Researcher: The target is a Microvirga protein with an antitoxin Xre/MbcA/ParS-like toxin-binding domain: MQQTFRDDIASELTFPRHRPSRSFTHPHQVLGHALLSRGEKRALLAEWASDTCSVEGRPGWRQIPGSGAVVVIDDILDALRALDTSHS

The starting binder is a nanobody: QVKLQESGGGLVQPGGSLRLSCASSVPVSSFNYMGWYRQAPGKQRELVAGIIINGNTWYADSVKGRFTISRDDAKNTVFLQMNSLTTEDTAVYYCNAERIRGDRSYNYWGQGTQVTVSS

Co-folded model of the target and the binder:
């Protein structure tokens, strides 16, 4: 059975779960995180897309809390759309 | 049941190239996200390349410009082309895919394929 979760990467990345997303520098790392639920992934990405993560003078950009990495908002929105696509 | 099977690993000299394949028992277009991960001895498994269902890709800084992820829907396969390999790329490489059905997210892993870069 290859349906799995809680693998070594996910465990090591999420052990300090309360460490304010310092391990994340890009939305793809959230999407690929095996220990976060879909709802948790969506909540995190929605926070990053919000104005609370905006970069002064650069409206199309967001700064990820903890790591400080700066990404274009479209990468965040694409990740959110991927989470909202249900395969039938 | 969904199965992922990696292939294409092996021993290669620094500066060489390898192409990894991740064959899927179901259409790869049914995955919301697919990624290649690697784990070197004594290190954490890390995501090195990913592809979203819409085709958008991402690469870790350590491999950007050298690795290319691609998806071939007709072959139900995701590839990782690895060029300009260095000893730092030595690791077991894993394919992972996520599929969302209703409210639930399912993750699938392959067994891994060893890549060894050594002179």
């Amino acid at each position: 059975m290859q349906q799995t979760f809680r693998d070594d990467i996910a465990s090591e990345l999420t052990f300090p779960r309360h460490r304010p997303s310092r391990s994340f520098t890009h939305p793809h790392q959230v999407l690929g995180h095996a220990l976060l639920s879909r709802g948790e992934k969506r909540a995190l990405l929605a926070e990053w897309a919000s104005d609370t993560c905006s970069v002064e003078g650069r409206p199309g950009w967001r700064q990820i809390p903890g790591s400080g990495a700066v990404v274009v908002i479209d990468d965040i929105l694409d990740a959110l759309r991927a989470l909202d696509t249900s395969h039938s | 049941q969904v199965k992922l099977q990696e292939s294409g690993g092996g021993l290669v000299q620094p500066g060489g190239s390898l192409r990894l394949s991740c064959a899927s028992s179901v259409p790869v277009s049914s995955f919301n996200y697919m990624g290649w991960y690697r784990q070197a001895p004594g290190k954490q498994r890390e995501l090195v390349a990913g592809i979203i269902i819409n085709g958008n890709t991402w690469y870790a800084d350590s491999v950007k410009g050298r690795f290319t992820i691609s998806r071939d829907d007709a072959k139900n396969t995701v590839f990782l082309q690895m060029n300009s390999l260095t000893t730092e790329d030595t690791a077991v490489y894993y394919c992972n895919a996520e599929r969302i059905r209703g409210d639930r997210s399912y993750n699938y892993w392959g067994q891994g394929t060893q890549v060894t870069v050594s002179s």

How does it sit?

Modeller: All structures and binding outcomes here come from computation rather than experiment. Numbering runs sequentially along each chain, without an antibody scheme.

In CDR1, binder Y33 lies against target H28, L31 and G32, while N32 hydrogen-bonds to the backbone of target A82 and T85. CDR2 covers target H26, H28, Q29, L31, D78 and A82. CDR3 reaches target R38, K41, L83, S86 and H87 and, with nearby framework, meets the target's N-terminus.

Researcher: Binder Y33 also hydrogen-bonds to target H28. How does Y to E at position 33 change affinity?

Modeller: It is predicted to lower it sharply, so the starting design remains the incumbent. No reliable pose emerges. A charged carboxylate is probably a poor replacement for a ring lying over target L31 and G32.

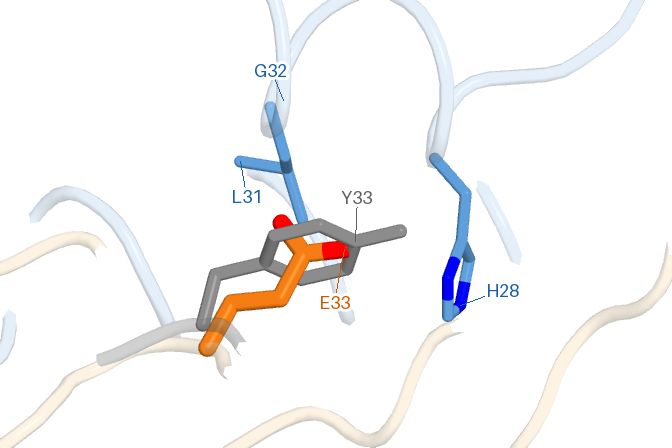
Y to E at position 33, overlaid on the earlier pose near target H28, L31 and G32, with the old side chain gray, the new one orange and target residues blue. Throughout, dashed lines are the polar contacts of just the one model drawn; the description keeps to bonds found in a majority of the models.

Researcher: Take S to T at position 30 with I to Y at position 52. S30 grazes target H87, and I52 rests on target H28, L31 and D78. Is this a worse binder than the incumbent?

Modeller: Yes, far worse in the prediction, and its placement is uncertain. Tyrosine may be too bulky at 52, but the two substitutions cannot be separated.

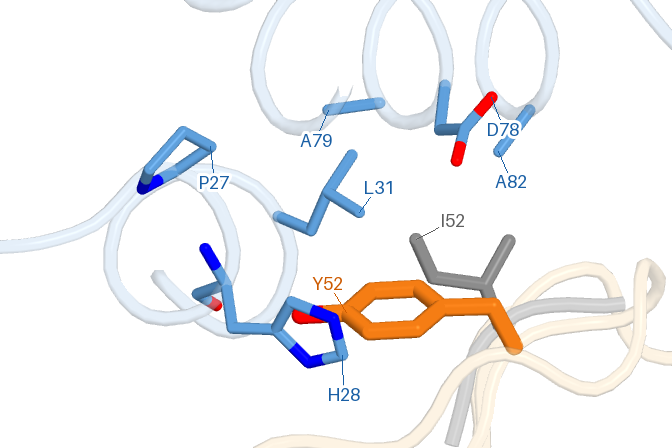
I to Y at position 52, overlaid on the earlier pose near target H28, L31 and D78.

Researcher: Would Y to L at position 33, replacing the ring on target H28, L31 and G32, be preferred?

Modeller: No, the incumbent is predicted to bind far better. Again the pose is unresolved. Hydrophobicity alone seems insufficient, and tyrosine's shape or hydroxyl may matter.

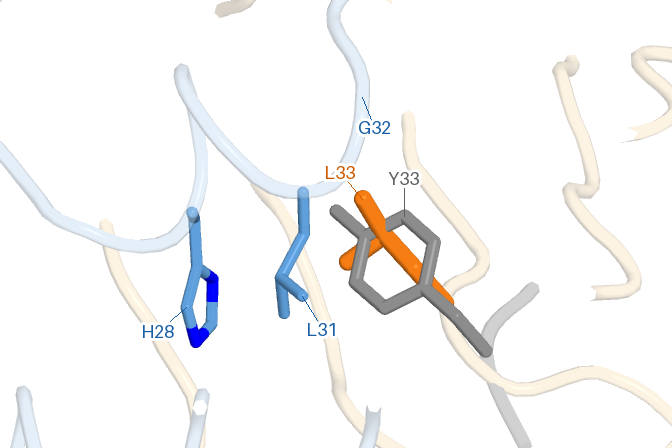
Y to L at position 33, with target H28, L31 and G32.

Researcher: Describe binding with S to F at position 30 and N to L at position 32. S30 brushes target H87, and N32 bonds to the backbone of target A82 and T85.

Modeller: It is modelled as weaker than the incumbent's. F30 finds no stable contact, and L32 leans on target A82 and S86. The binder shifts, losing CDR2 contacts with target Q29, D78 and A82. Leucine cannot make the amide's hydrogen bonds, which may contribute.

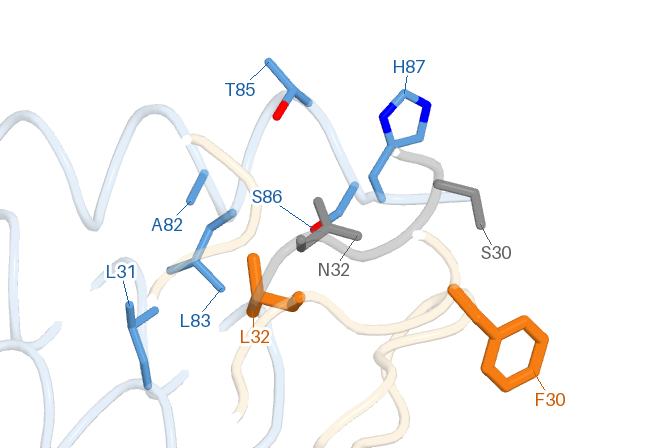
N to L at position 32 and S to F at position 30, near target A82, T85, S86 and H87.

Researcher: G50 hardly meets target H28, and Y108 lies on target Q3. What do G to A at position 50 and Y to Q at position 108 do to affinity?

Modeller: They probably lower it, and the incumbent stays. Without a dependable pose, crowding at 50 and lost aromatic packing at 108 are only guesses.

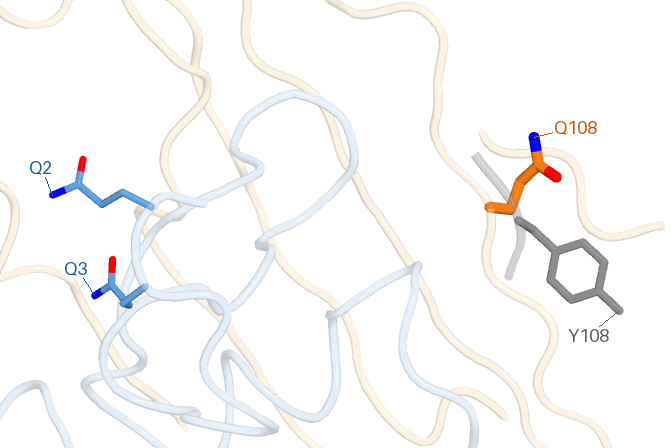
Y to Q at position 108, with target Q2 and Q3.

Researcher: Consider S to G at position 30 with W to N at position 58. S30 skims target H87, while W58 covers target H26, H28 and Q29. Is binding worse?

Modeller: No, it is predicted to be better, and this design becomes the incumbent. G30 still skims H87, and N58 both touches and hydrogen-bonds to target H26. The pose shifts: binder N96 now bonds to the backbone of target G32 and E98 meets target L31, while Y33 loses its bond to target H28. The smaller amide may let the binder settle differently, though neither substitution is isolated.

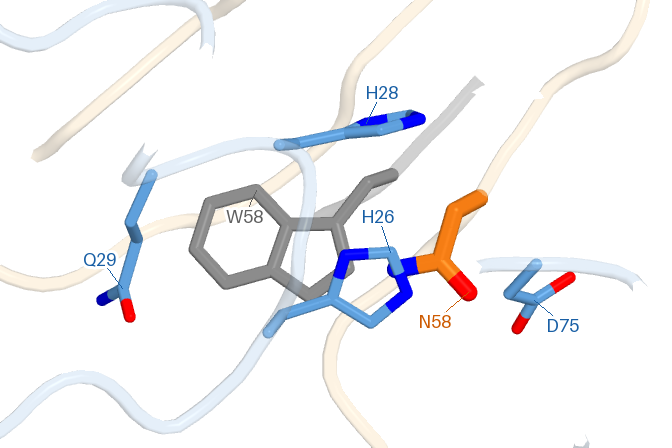
W to N at position 58, with target H26, H28, Q29 and D75.

Researcher: Binder E98 now touches target L31 and forms a salt bridge with target K41. Would E to L at position 98 be preferred?

Modeller: Yes, it is expected to bind better and carries forward. L98 keeps the L31 contact without the salt bridge. Binder G30 and N32 gain hydrogen bonds to target H87, and I100 packs against target L83. A nonpolar neighbour probably suits L31 better, and the salt bridge may not have repaid the cost of stripping water from a charge.

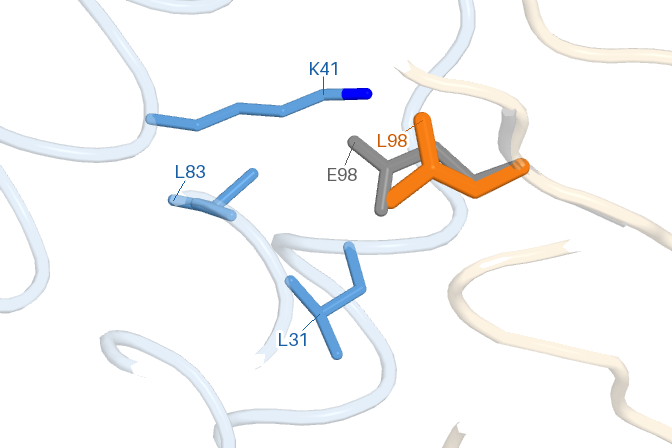
E to L at position 98, with the old binder overlaid on the new pose near target L31, K41 and L83.

Researcher: How does a design with G to R at position 50 and D to E at position 103 compare? G50 grazes target H28, and D103 has a salt bridge with target R38.

Modeller: Its predicted binding is much weaker, with no trustworthy pose. Glutamate preserves the charge, so I suspect arginine lacks room, but that is unproven.

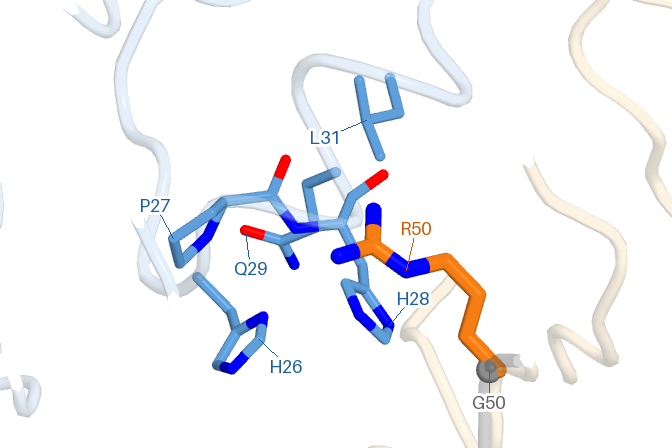
G to R at position 50, overlaid on the earlier pose near target H26, H28 and Q29.

Researcher: S29 lightly touches target H87, and Y33 still covers target H28, L31 and G32. How do S to N at position 29 and Y to W at position 33 change affinity?

Modeller: The prediction is a steep drop. N29 remains peripheral, and W33 keeps the packing and adds a hydrogen bond to H28. However, binder N96 loses target G32, and L47 loses target H26. The larger ring may displace its neighbours.

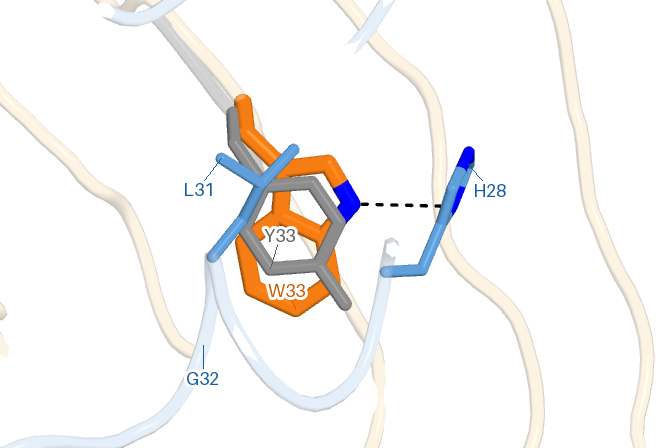
Y to W at position 33, with target H28, L31 and G32.

Researcher: N96 touches target G32 and bonds to its backbone, and G102's backbone bonds to target R38 and S86. Is the binder worse with N to L at position 96 and G to D at position 102?

Modeller: Yes, much worse as modelled. L96 touches G32 without the hydrogen bond, D102 holds no lasting contact, and binder I100 leaves target S86. The missing amide or a disturbed CDR3 loop could be responsible.

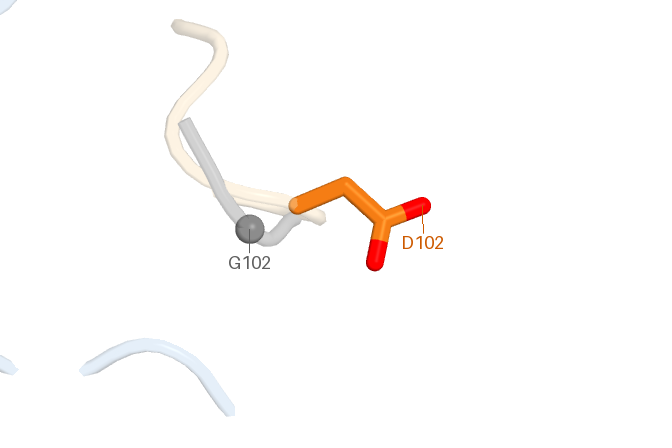
G to D at position 102, with the old binder overlaid on the new pose and no target residue close enough to draw.

Researcher: G30's backbone bonds to target H87, and I52 sits on target H28 and D78. Would G to S at position 30 with I to L at position 52 be preferred?

Modeller: Yes, it is predicted to bind better and becomes the incumbent. Both new residues keep the same partners, so the contacts do not explain the gain. Leucine's branching might fit better, or serine might steady CDR1.

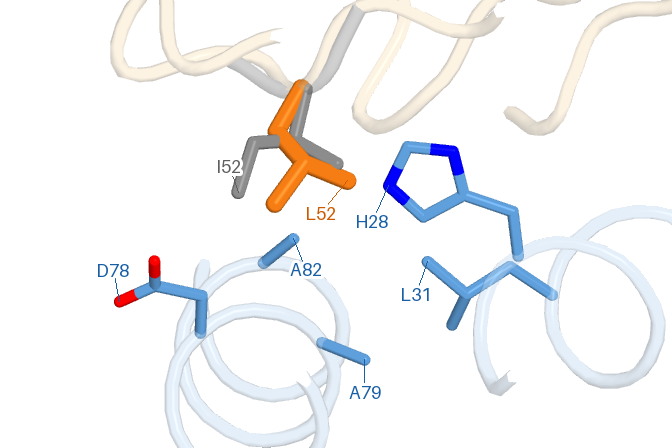
I to L at position 52, near target H28, L31, D78 and A82.

Researcher: Describe binding after R to T at position 101, where arginine only brushes target S86, H87 and S88.

Modeller: Modelled binding is about the same, so the incumbent stays. T101 brushes S86 and H87, and binder Y37 loses a bond to the backbone of target H28. This marginal side chain probably contributes little.

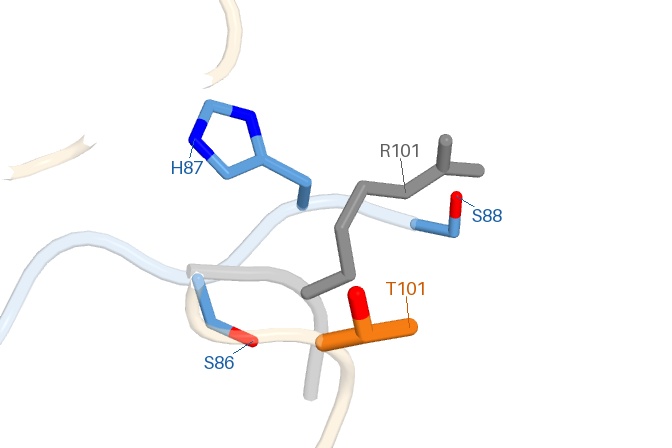
R to T at position 101, with target S86, H87 and S88.

Researcher: In the incumbent, D103 makes only slight contact with target R38. What does D to Y at position 103 do to affinity?

Modeller: It is predicted to lower it greatly. Y103 also just grazes R38, but the binder moves, with I53 leaving target A82 and N96 leaving target G32. The local contacts explain little. Aspartate may shape the loop or complement R38's charge from a distance.

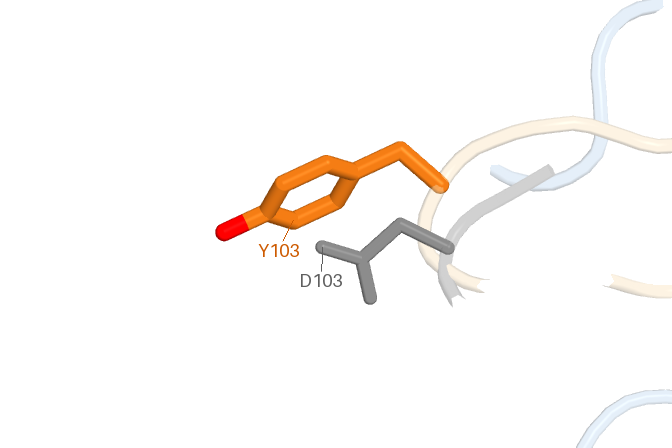
D to Y at position 103, with the old binder overlaid on the new pose and no target residue near enough to show.

Researcher: Y33 covers target H28, L31 and G32. I100 touches target R38 and S86 and pairs backbones with target H87. Is binding worse with Y to A at position 33 and I to M at position 100?

Modeller: Yes, the prediction is far worse. A33 scarcely reaches H28 and L31. M100 touches target R38 and L83 but lacks the H87 bond, and binder N58 trades its bond to target H26 for one to H28. Removing the ring plausibly leaves a gap, though methionine may share the blame.

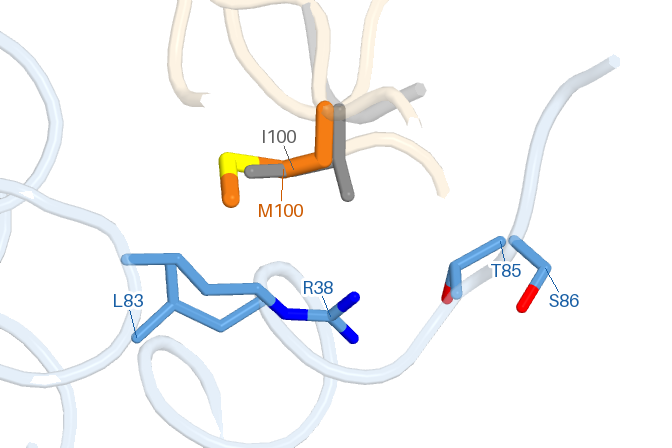
I to M at position 100, with target R38, L83, T85 and S86.

Researcher: Would G to S at position 102 be preferred, given glycine's backbone bonds to target R38 and S86?

Modeller: No, neither is predicted to bind better, and the incumbent stays. S102 loses those bonds and only skims target S86 and H87, while binder D103 gains a salt bridge with R38. The changes may offset each other.

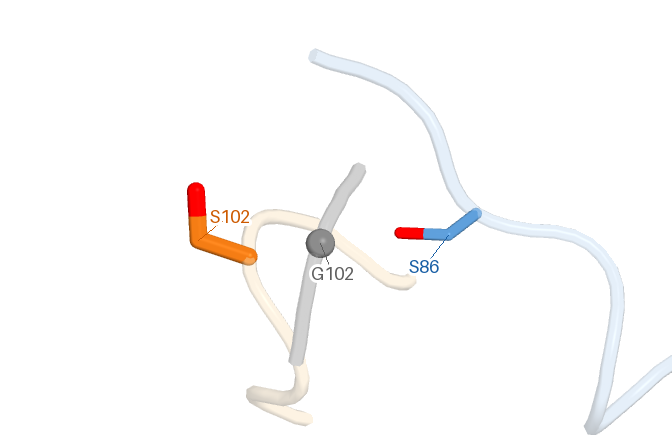
G to S at position 102, with target S86.

Researcher: Describe binding with Y to H at position 33 and L to S at position 98. Y33 lies on target H28, L31 and G32, and L98 on L31.

Modeller: It is expected to be far weaker than the incumbent's. H33 keeps target H28 and L31 but loses G32, and S98 bonds to L31's backbone instead of packing against it. The pose shifts, and binder S30 loses target H87. Together, these smaller polar residues probably cover L31 less well.

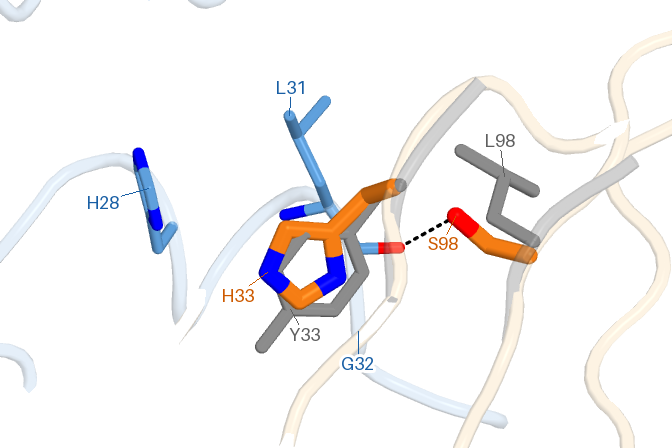
Y to H at position 33 and L to S at position 98, with the old binder overlaid on the new pose near target H28, L31 and G32.

Researcher: Which design is best overall?

Modeller: The one carrying I to L at position 52, W to N at position 58 and E to L at position 98, with serine restored at 30. It has a confidently modelled interface and is predicted to bind far better than the start: QVKLQESGGGLVQPGGSLRLSCASSVPVSSFNYMGWYRQAPGKQRELVAGILINGNTNYADSVKGRFTISRDDAKNTVFLQMNSLTTEDTAVYYCNALRIRGDRSYNYWGQGTQVTVSS

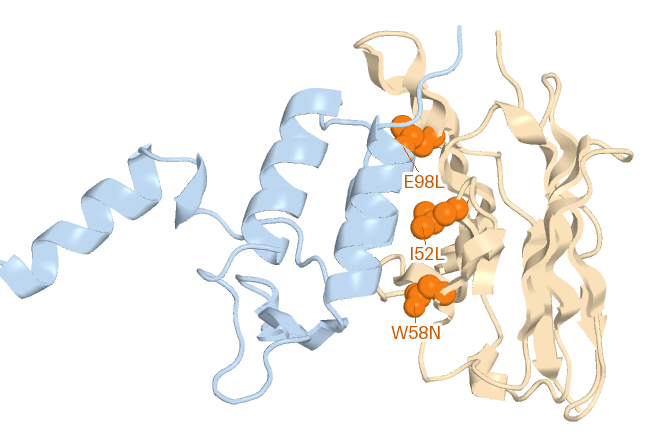
The final complex, with the target pale blue, the binder pale orange and side chains that differ from the start as orange spheres.

Researcher: What does this target want from a binder?

Modeller: The predictions favor close, mostly nonpolar cover of target H28, L31 and G32: tyrosine at binder position 33, leucine at 98 and leucine at 52, which also touches target D78. Around that, they favor small hydrogen-bonding side chains, with binder N58 at target H26, N56 at D78, N96 at the G32 backbone and N32 at the A82 and T85 backbone. Binder S30 and I100 hold target H87 through their backbones. Several of these preferences rest on paired substitutions or contacts alone.

Position 101 tolerates threonine, and 102 tolerates serine. The predictions argue against replacing Y33, restoring glutamate at 98 or putting tyrosine at 103, and, less certainly, against enlarging G50 or placing a ring at 52.